Scientist: The target is transcription initiation factor IIB from Pezizomycotina: MPKPSKKATAEATGALAAPDGYQTTTSTNAKDLCTRYCSQLGLKSQQFVKISQGLAEKVSTVGDLAGRSPLSVAAACIYMASALLGKPKSAKEISQVAGVSDGTIRTAYKYLYADREKLIEPEWIADGKGKMDNLPVS

The starting design is an 80-residue minibinder: NHEEDEDEEDEEAERQREAEEMERRFDLLWRRLFQYRQRVIAAARGSGGRAAARARLNAMMDRLTDRYLAAFDAWRRRNQ

Structure prediction before any mutation:
């Protein structure tokens, strides 16, 4: 069956909403969820929150993550940030506080990992703070 | 009591399925509302119209997320 062009156009338009000169972020505050989840996971250093929030802010540039819920985004960002800083939290540990499955987290992380060089700021790994080699390969 | 252990394992599995169902339903609703949001923003006139539509739909998505988080937190309390 041929796909309706209206549906394909709407999905392409949704994906193209970001190119109108402003960064589309979800209103649901993936950054605030990063703060909440880091606290619940015992990730007390401000660097965990700062890095996961920085990743969440950039997720709109990762097309395969567009339209994922802020819970999924925040959880995957924390999965990456906690590993980067040497106190890795498993996808299962994160799922218990975030209300998203560990499979959802791993799938979202796959796309973050693919773009890790673009997403991770040099200052996050400067002076040995974070280490790219700590990242779970995906 | 071994029979009681089996009943507890069955109840735990049922609670886990309930949480997974809640998550799947939230993910579906979220994706549908996000797609609707993109259409409304794209149809809005001018930068002011887009900003107003964005604010309104963001509030709707905030409410959806808050309801889900509250339901998930309540589920966690029931299943401690």
């Amino acid at each position: 069956m041929p796909k309706p062009s209206k549906k394909a156009t709407a999905e392409a338009t949704g994906a193209l909403a970001a190119p109108d000169g402003y960064q589309t972020t979800t209103s649901t505050n993936a950054k605030d969820l990063c703060t909440r989840y880091c606290s619940q996971l015992g990730l007390k250093s401000q660097q965990f929150v700062k890095i996961s929030q920085g990743l969440a802010e950039k997720v709109s540039t990762v097309g395969d993550l567009a339209g994922r819920s802020p819970l999924s985004v925040a959880a995957a960002c924390i999965y990456m940030a906690s590993a980067l800083l040497g106190k890795p939290k498993s996808a299962k540990e994160i799922s218990q506080v975030a209300g998203v499955s560990d499979g959802t987290i791993r799938t979202a992380y796959k796309y973050l990992y693919a773009d890790r060089e673009k997403l991770i700021e040099p200052e996050w790994i400067a002076d040995g703070k974070g280490k790219m080699d700590n990242l779970p390969v995906s | 009591n071994h029979e009681e252990d089996e009943d507890e394992e069955d109840e735990e599995a049922e609670r886990q399925r309930e949480a997974e169902e809640m998550e799947r339903r939230f993910d579906l609703l979220w994706r549908r509302l996000f797609q609707y949001r993109q259409r409304v923003i794209a149809a809005a006139r001018g930068s002011g119209g887009r900003a107003a539509a964005r604010a309104r739909l963001n509030a709707m998505m905030d409410r959806l997320t808050d309801r889900y988080l509250a339901a998930f937190d309540a589920w966690r309390r029931r299943n401690q």

Where does it sit?

Colleague: Its first helix meets the target's G67–P70 stretch and V100, S101 and T104. The second meets target T28, R36, L71 and Q96–G99. All structures and outcomes here are computed, with each effect judged from a prediction of the interface rather than measured.

Scientist: Call the best design so far the reference. The first trial is D62S+T65F. Binder D62 grazes target T28, and T65 rests against it.

Colleague: The calculation strongly disfavors it. S62 has no steady partner, while F65 reaches target N29, L33, P70 and L71. The binder shifts, perhaps to accommodate the ring.

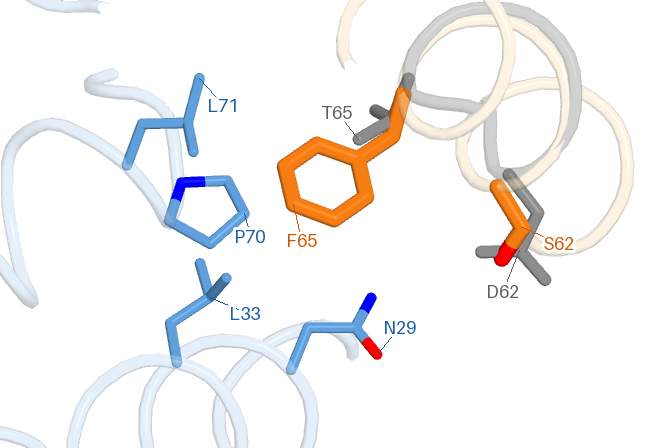
D62S+T65F near target N29, L33, P70 and L71, with old side chains gray, new ones orange and target residues blue. In every panel, a dashed line is a polar contact in that particular model; only those that persist from model to model count as bonds in the text.

Scientist: What about E12D+F34L? Binder E12 has no lasting contact, and F34 lies against target G67.

Colleague: This is favored and becomes the reference. D12 stays free and L34 keeps the G67 contact. As the binder moves, its N58 and D62 gain hydrogen bonds to target T25 and N29. The smaller leucine may allow better seating, though neither substitution is isolated.

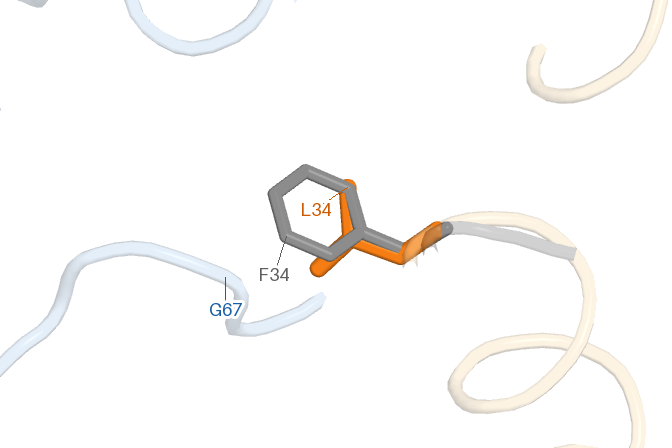
F34L beside target G67.

Scientist: And E23Q+Q38N? Binder E23 touches target V100 and hydrogen-bonds to S101 and T104. Q38 has no steady partner.

Colleague: That is expected to hurt. Q23 keeps the S101 backbone bond but loses those to the hydroxyls, and N38 only brushes target L16. A neutral amide probably accepts these bonds less well than a carboxylate.

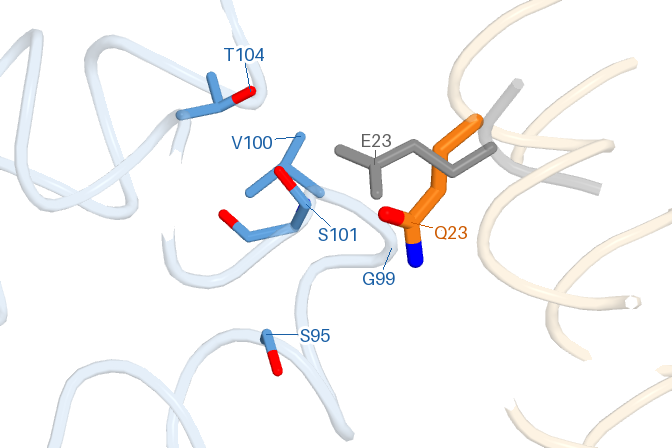
E23Q with target G99, V100, S101 and T104.

Scientist: Next is D27N+Q38V, where neither original residue holds on to the target.

Colleague: The calculation is indifferent, so the reference stays. Neither replacement finds a partner, and binder E23 loses a bond to target S101 at no apparent cost.

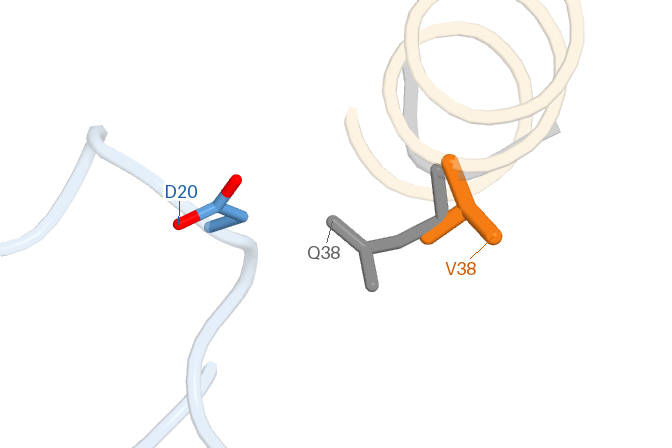
Q38V with target D20.

Scientist: How about W30Y+R37G? Binder W30 covers target Y22 and R68–P70 and hydrogen-bonds to the G67 backbone. R37 also touches Y22.

Colleague: It is expected to hurt badly. Y30 keeps target S69 and P70 and bonds to T26, but loses the rest, and G37 contacts nothing. Tyrosine likely cannot replace the indole's breadth and NH donor, and glycine may loosen the helix.

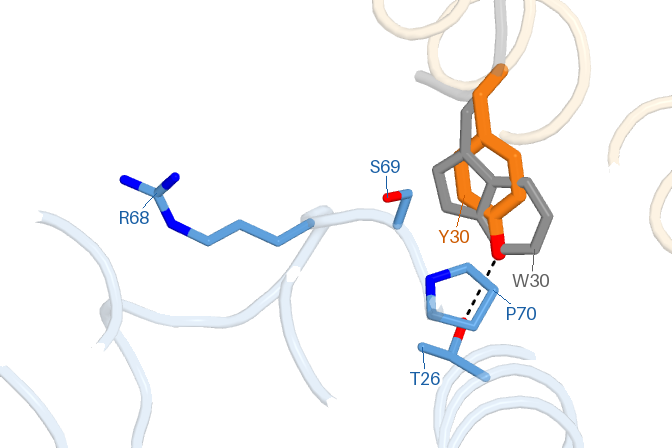
W30Y with target T26, R68, S69 and P70.

Scientist: Then E23T+R37L, changing the binder's partner for target S101 and T104 and a contact with Y22?

Colleague: The pair is heavily disfavored. T23 touches target V100 and T104 but bonds only to the S101 backbone, while L37 loses Y22. Binder W30 also loses its G67 bond. Threonine may be too short to hold the original arrangement.

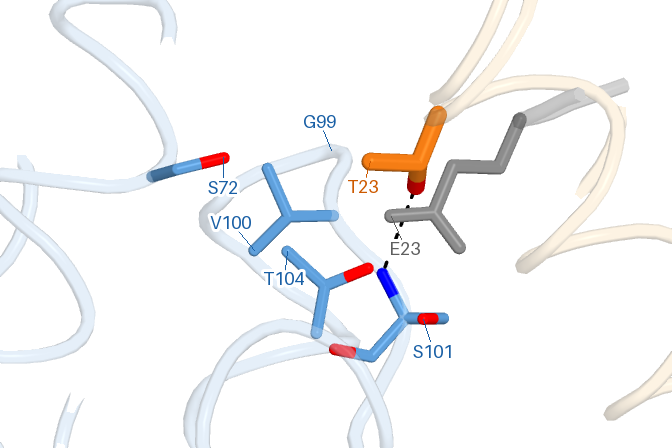
E23T with target V100, S101 and T104.

Scientist: What of E23L+R76W? Besides E23's hydrogen bonds, it involves binder R76, which skims target Q40, Q96 and V97.

Colleague: The calculation disfavors it sharply and cannot place the binder reliably. Leucine's side chain cannot hydrogen-bond, a plausible cause, but the bulky tryptophan could contribute.

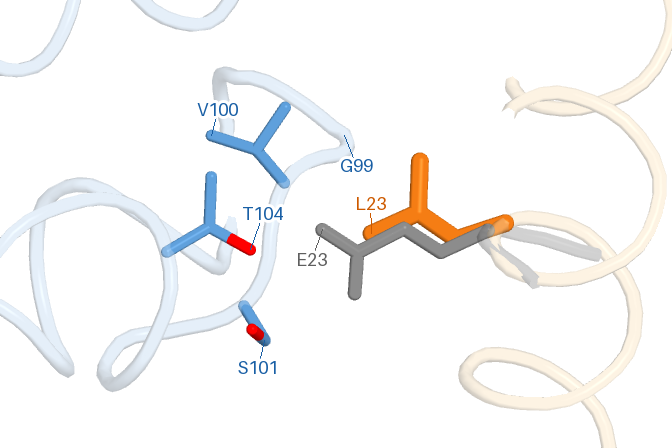
E23L laid onto the earlier pose, with target V100, S101 and T104.

Scientist: In F26H+W30L, binder F26 starts against target S69, and W30 across Y22 and G67–P70.

Colleague: This is expected to hurt greatly, and no dependable pose emerges. Shrinking both aromatics may remove too much of the surface covering that loop.

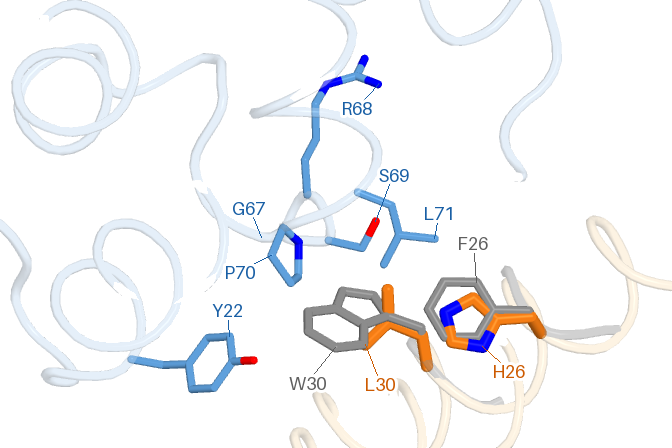
F26H+W30L laid onto the earlier pose, with target G67 through L71.

Scientist: And W30Y+R54V? W30 holds that same target loop, while binder R54 just brushes target D20 and G21.

Colleague: It is disfavored. Y30 keeps only target S69 and P70, V54 grazes Y22, and binder N58 loses its bond to target T25. The milder penalty than with W30Y+R37G suggests that the accompanying substitution matters too.

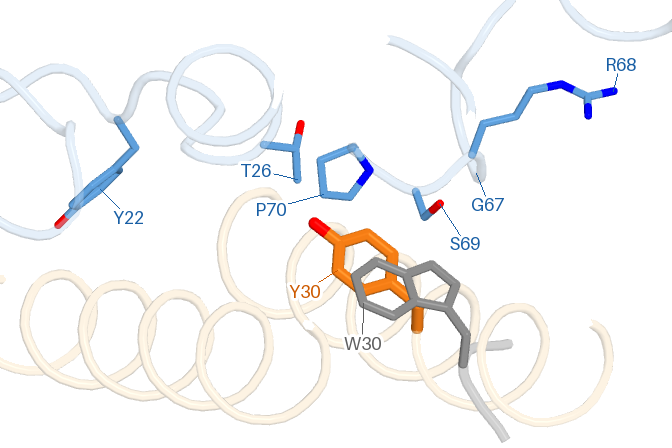
W30Y with target Y22 and G67 through P70.

Scientist: E23T+R76N alters the binder's bonds to target S101 and T104 and its light contact around Q96.

Colleague: A large loss in predicted binding follows. T23 again lacks the hydroxyl bonds, and N76 only skims target Q96. The binder shifts and its D73 loses a salt bridge to target R36, so the damage may span both helices.

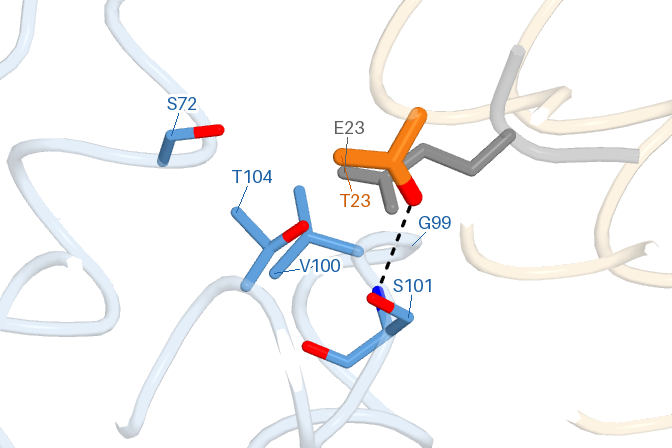
E23T with target G99, V100, S101 and T104.

Scientist: What about W30L+R76H, at the contacts with the target's G67 loop and Q96?

Colleague: That is strongly disfavored, leaving the binder's placement uncertain. Both W30L variants behave this way, which points toward the missing indole without proving it.

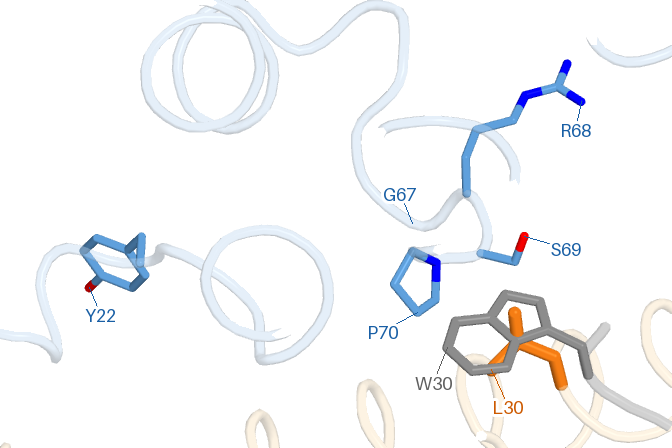
W30L with target Y22 and G67 through P70.

Scientist: Now W30H+F72M. Binder W30 covers that loop, and F72 lies against target Q96, V97 and G99.

Colleague: It too is expected to hurt severely, with no trustworthy pose. Histidine offers an NH but much less surface, and each helix may be losing an anchor.

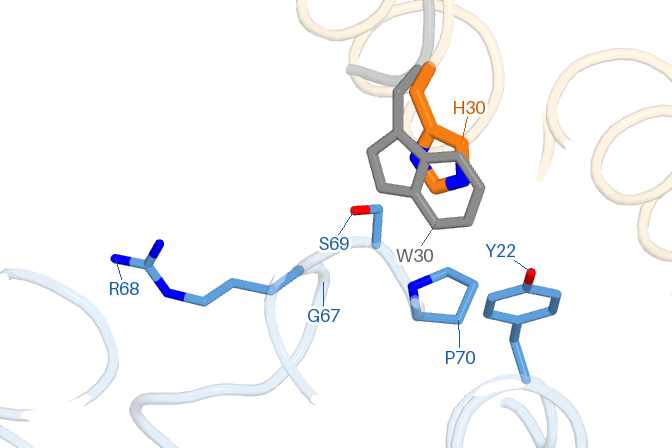
W30H laid onto the earlier pose, with target Y22 and G67 through P70.

Scientist: How does N58H+M61T fare? Both binder residues touch target Y22, and N58 hydrogen-bonds to T25.

Colleague: It is expected to help and becomes the reference. The binder moves so that H58 meets target T28 and bonds to N29, while T61 nestles against N29 and P70. A polar ring and a compact neighbor seem to suit this polar patch, though their contributions cannot be separated.

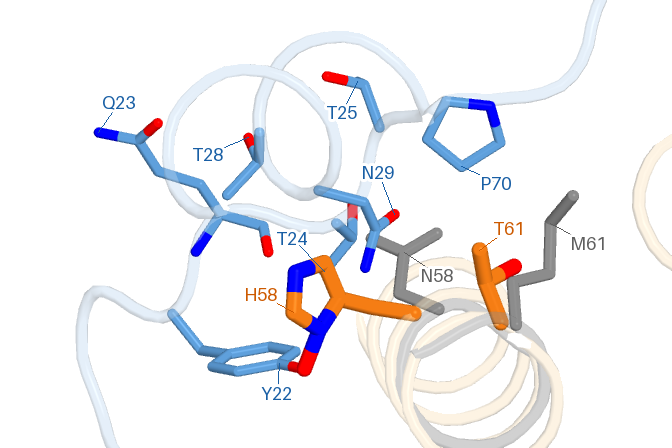
N58H+M61T with target Y22, T25, T28, N29 and P70.

Scientist: From there, A42L+T65F? Binder A42 has no steady contact, and T65 now touches target L71.

Colleague: The calculation disfavors it. L42 reaches target L16, and F65 trades L71 for N29, L33 and P70. Binder E23 and W30 lose bonds to target S101 and G67, suggesting that added bulk displaces the first helix.

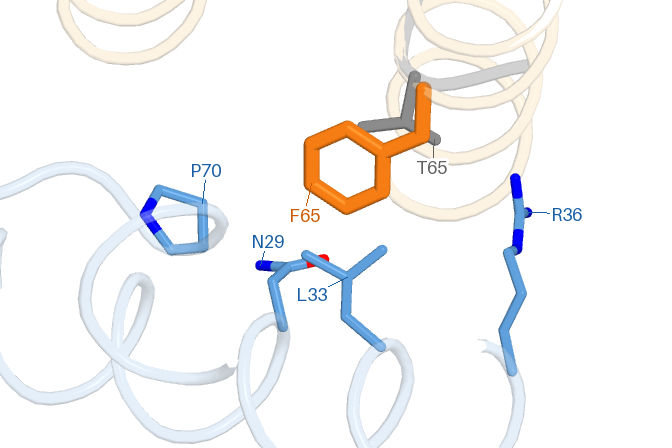
T65F with target N29, L33, R36 and P70.

Scientist: Then Y36Q+F72M. Binder Y36 has no lasting target contact, while F72 spans target Q96, V97 and G99.

Colleague: This is expected to hurt considerably. Q36 stays unengaged, M72 keeps only target G99, and binder W30 and L34 leave target G67. Methionine probably fits less well than a flat ring, although Y36 might support the binder's own fold.

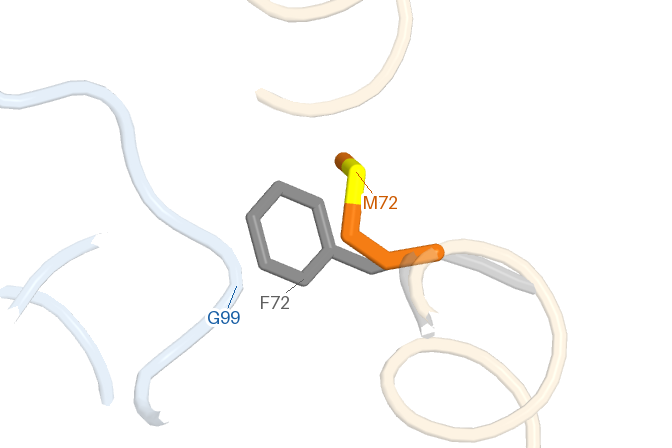
F72M beside target G99.

Scientist: And T65F+R76V? Binder T65 touches target L71, and R76 now hydrogen-bonds to the Q96 backbone.

Colleague: It is heavily disfavored. The binder adopts a different pose, with F65 against target L33 and R36, and V76 out of contact. Every T65F variant moves the binder, so crowding is a reasonable inference.

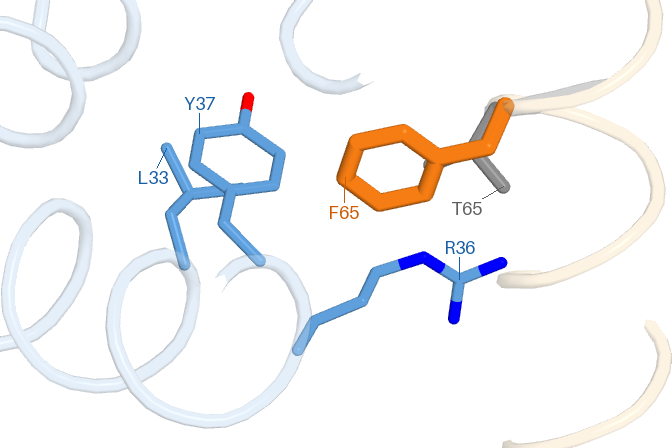
T65F with target L33, R36 and Y37.

Scientist: What about L57H+Y68H? Binder L57 has no steady partner. Y68 touches target L71 and G99, bonding to the latter's backbone.

Colleague: The calculation strongly disfavors them. H57 meets target T25, and H68 keeps L71 and the bond but less contact with G99. Binder W30 and L34 lose target G67. Perhaps the shorter ring pulls the binder out of position.

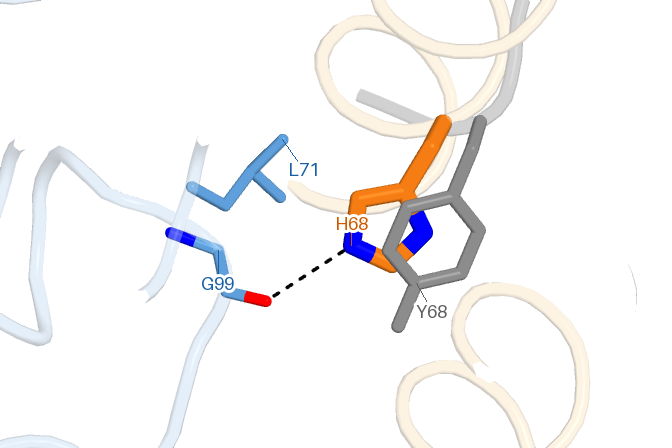
Y68H with target L71 and G99.

Scientist: Consider R37S+F72L. Binder R37 now hydrogen-bonds to target T26, and F72 covers Q96, V97 and G99.

Colleague: It is expected to hurt substantially. S37 loses its partner, and L72, like methionine, retains only target G99. Both probably lack the reach of the originals.

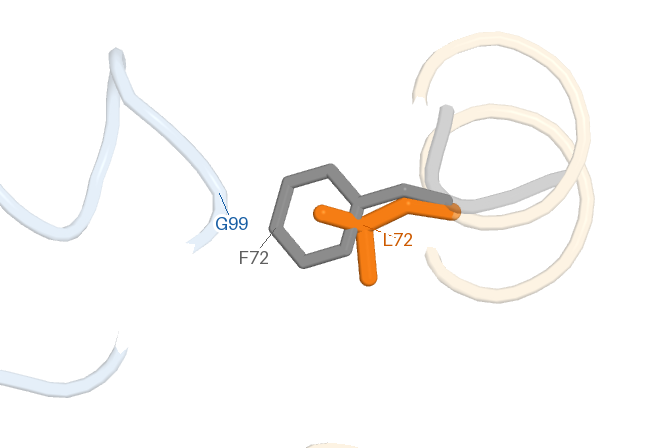
F72L beside target G99.

Scientist: Which design comes out best overall?

Colleague: The one carrying E12D+F34L+N58H+M61T, strongly favored over the start and with a confidently predicted interface: NHEEDEDEEDEDAERQREAEEMERRFDLLWRRLLQYRQRVIAAARGSGGRAAARARLHAMTDRLTDRYLAAFDAWRRRNQ

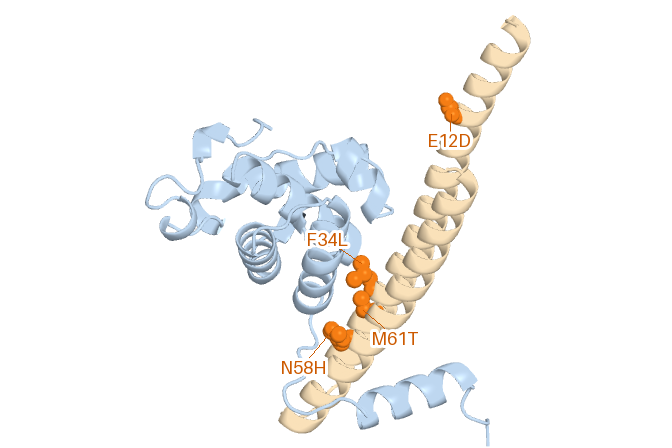
The final complex, with the target pale blue, the binder pale orange and side chains that differ from the start as orange spheres.

Scientist: So what does this target want?

Colleague: On the binder's first helix, the predictions favor a carboxylate at 23 for target S101 and T104, and tryptophan at 30 to cover R68–P70 and bond to the G67 backbone. Binder F26, L34 and R37 surround these.

On the second helix, they favor histidine at 58 and threonine at 61 against target N29, something small at 65, and tyrosine at 68 and phenylalanine at 72 around target G99. Binder D73 and R76 add polar links to target R36 and Q96.

They disfavor shrinking the contacting aromatics at 30, 68 and 72, removing the charge at 23, or putting phenylalanine at 65, even when new contacts appear. Since all substitutions come in pairs, each single-position preference remains an inference.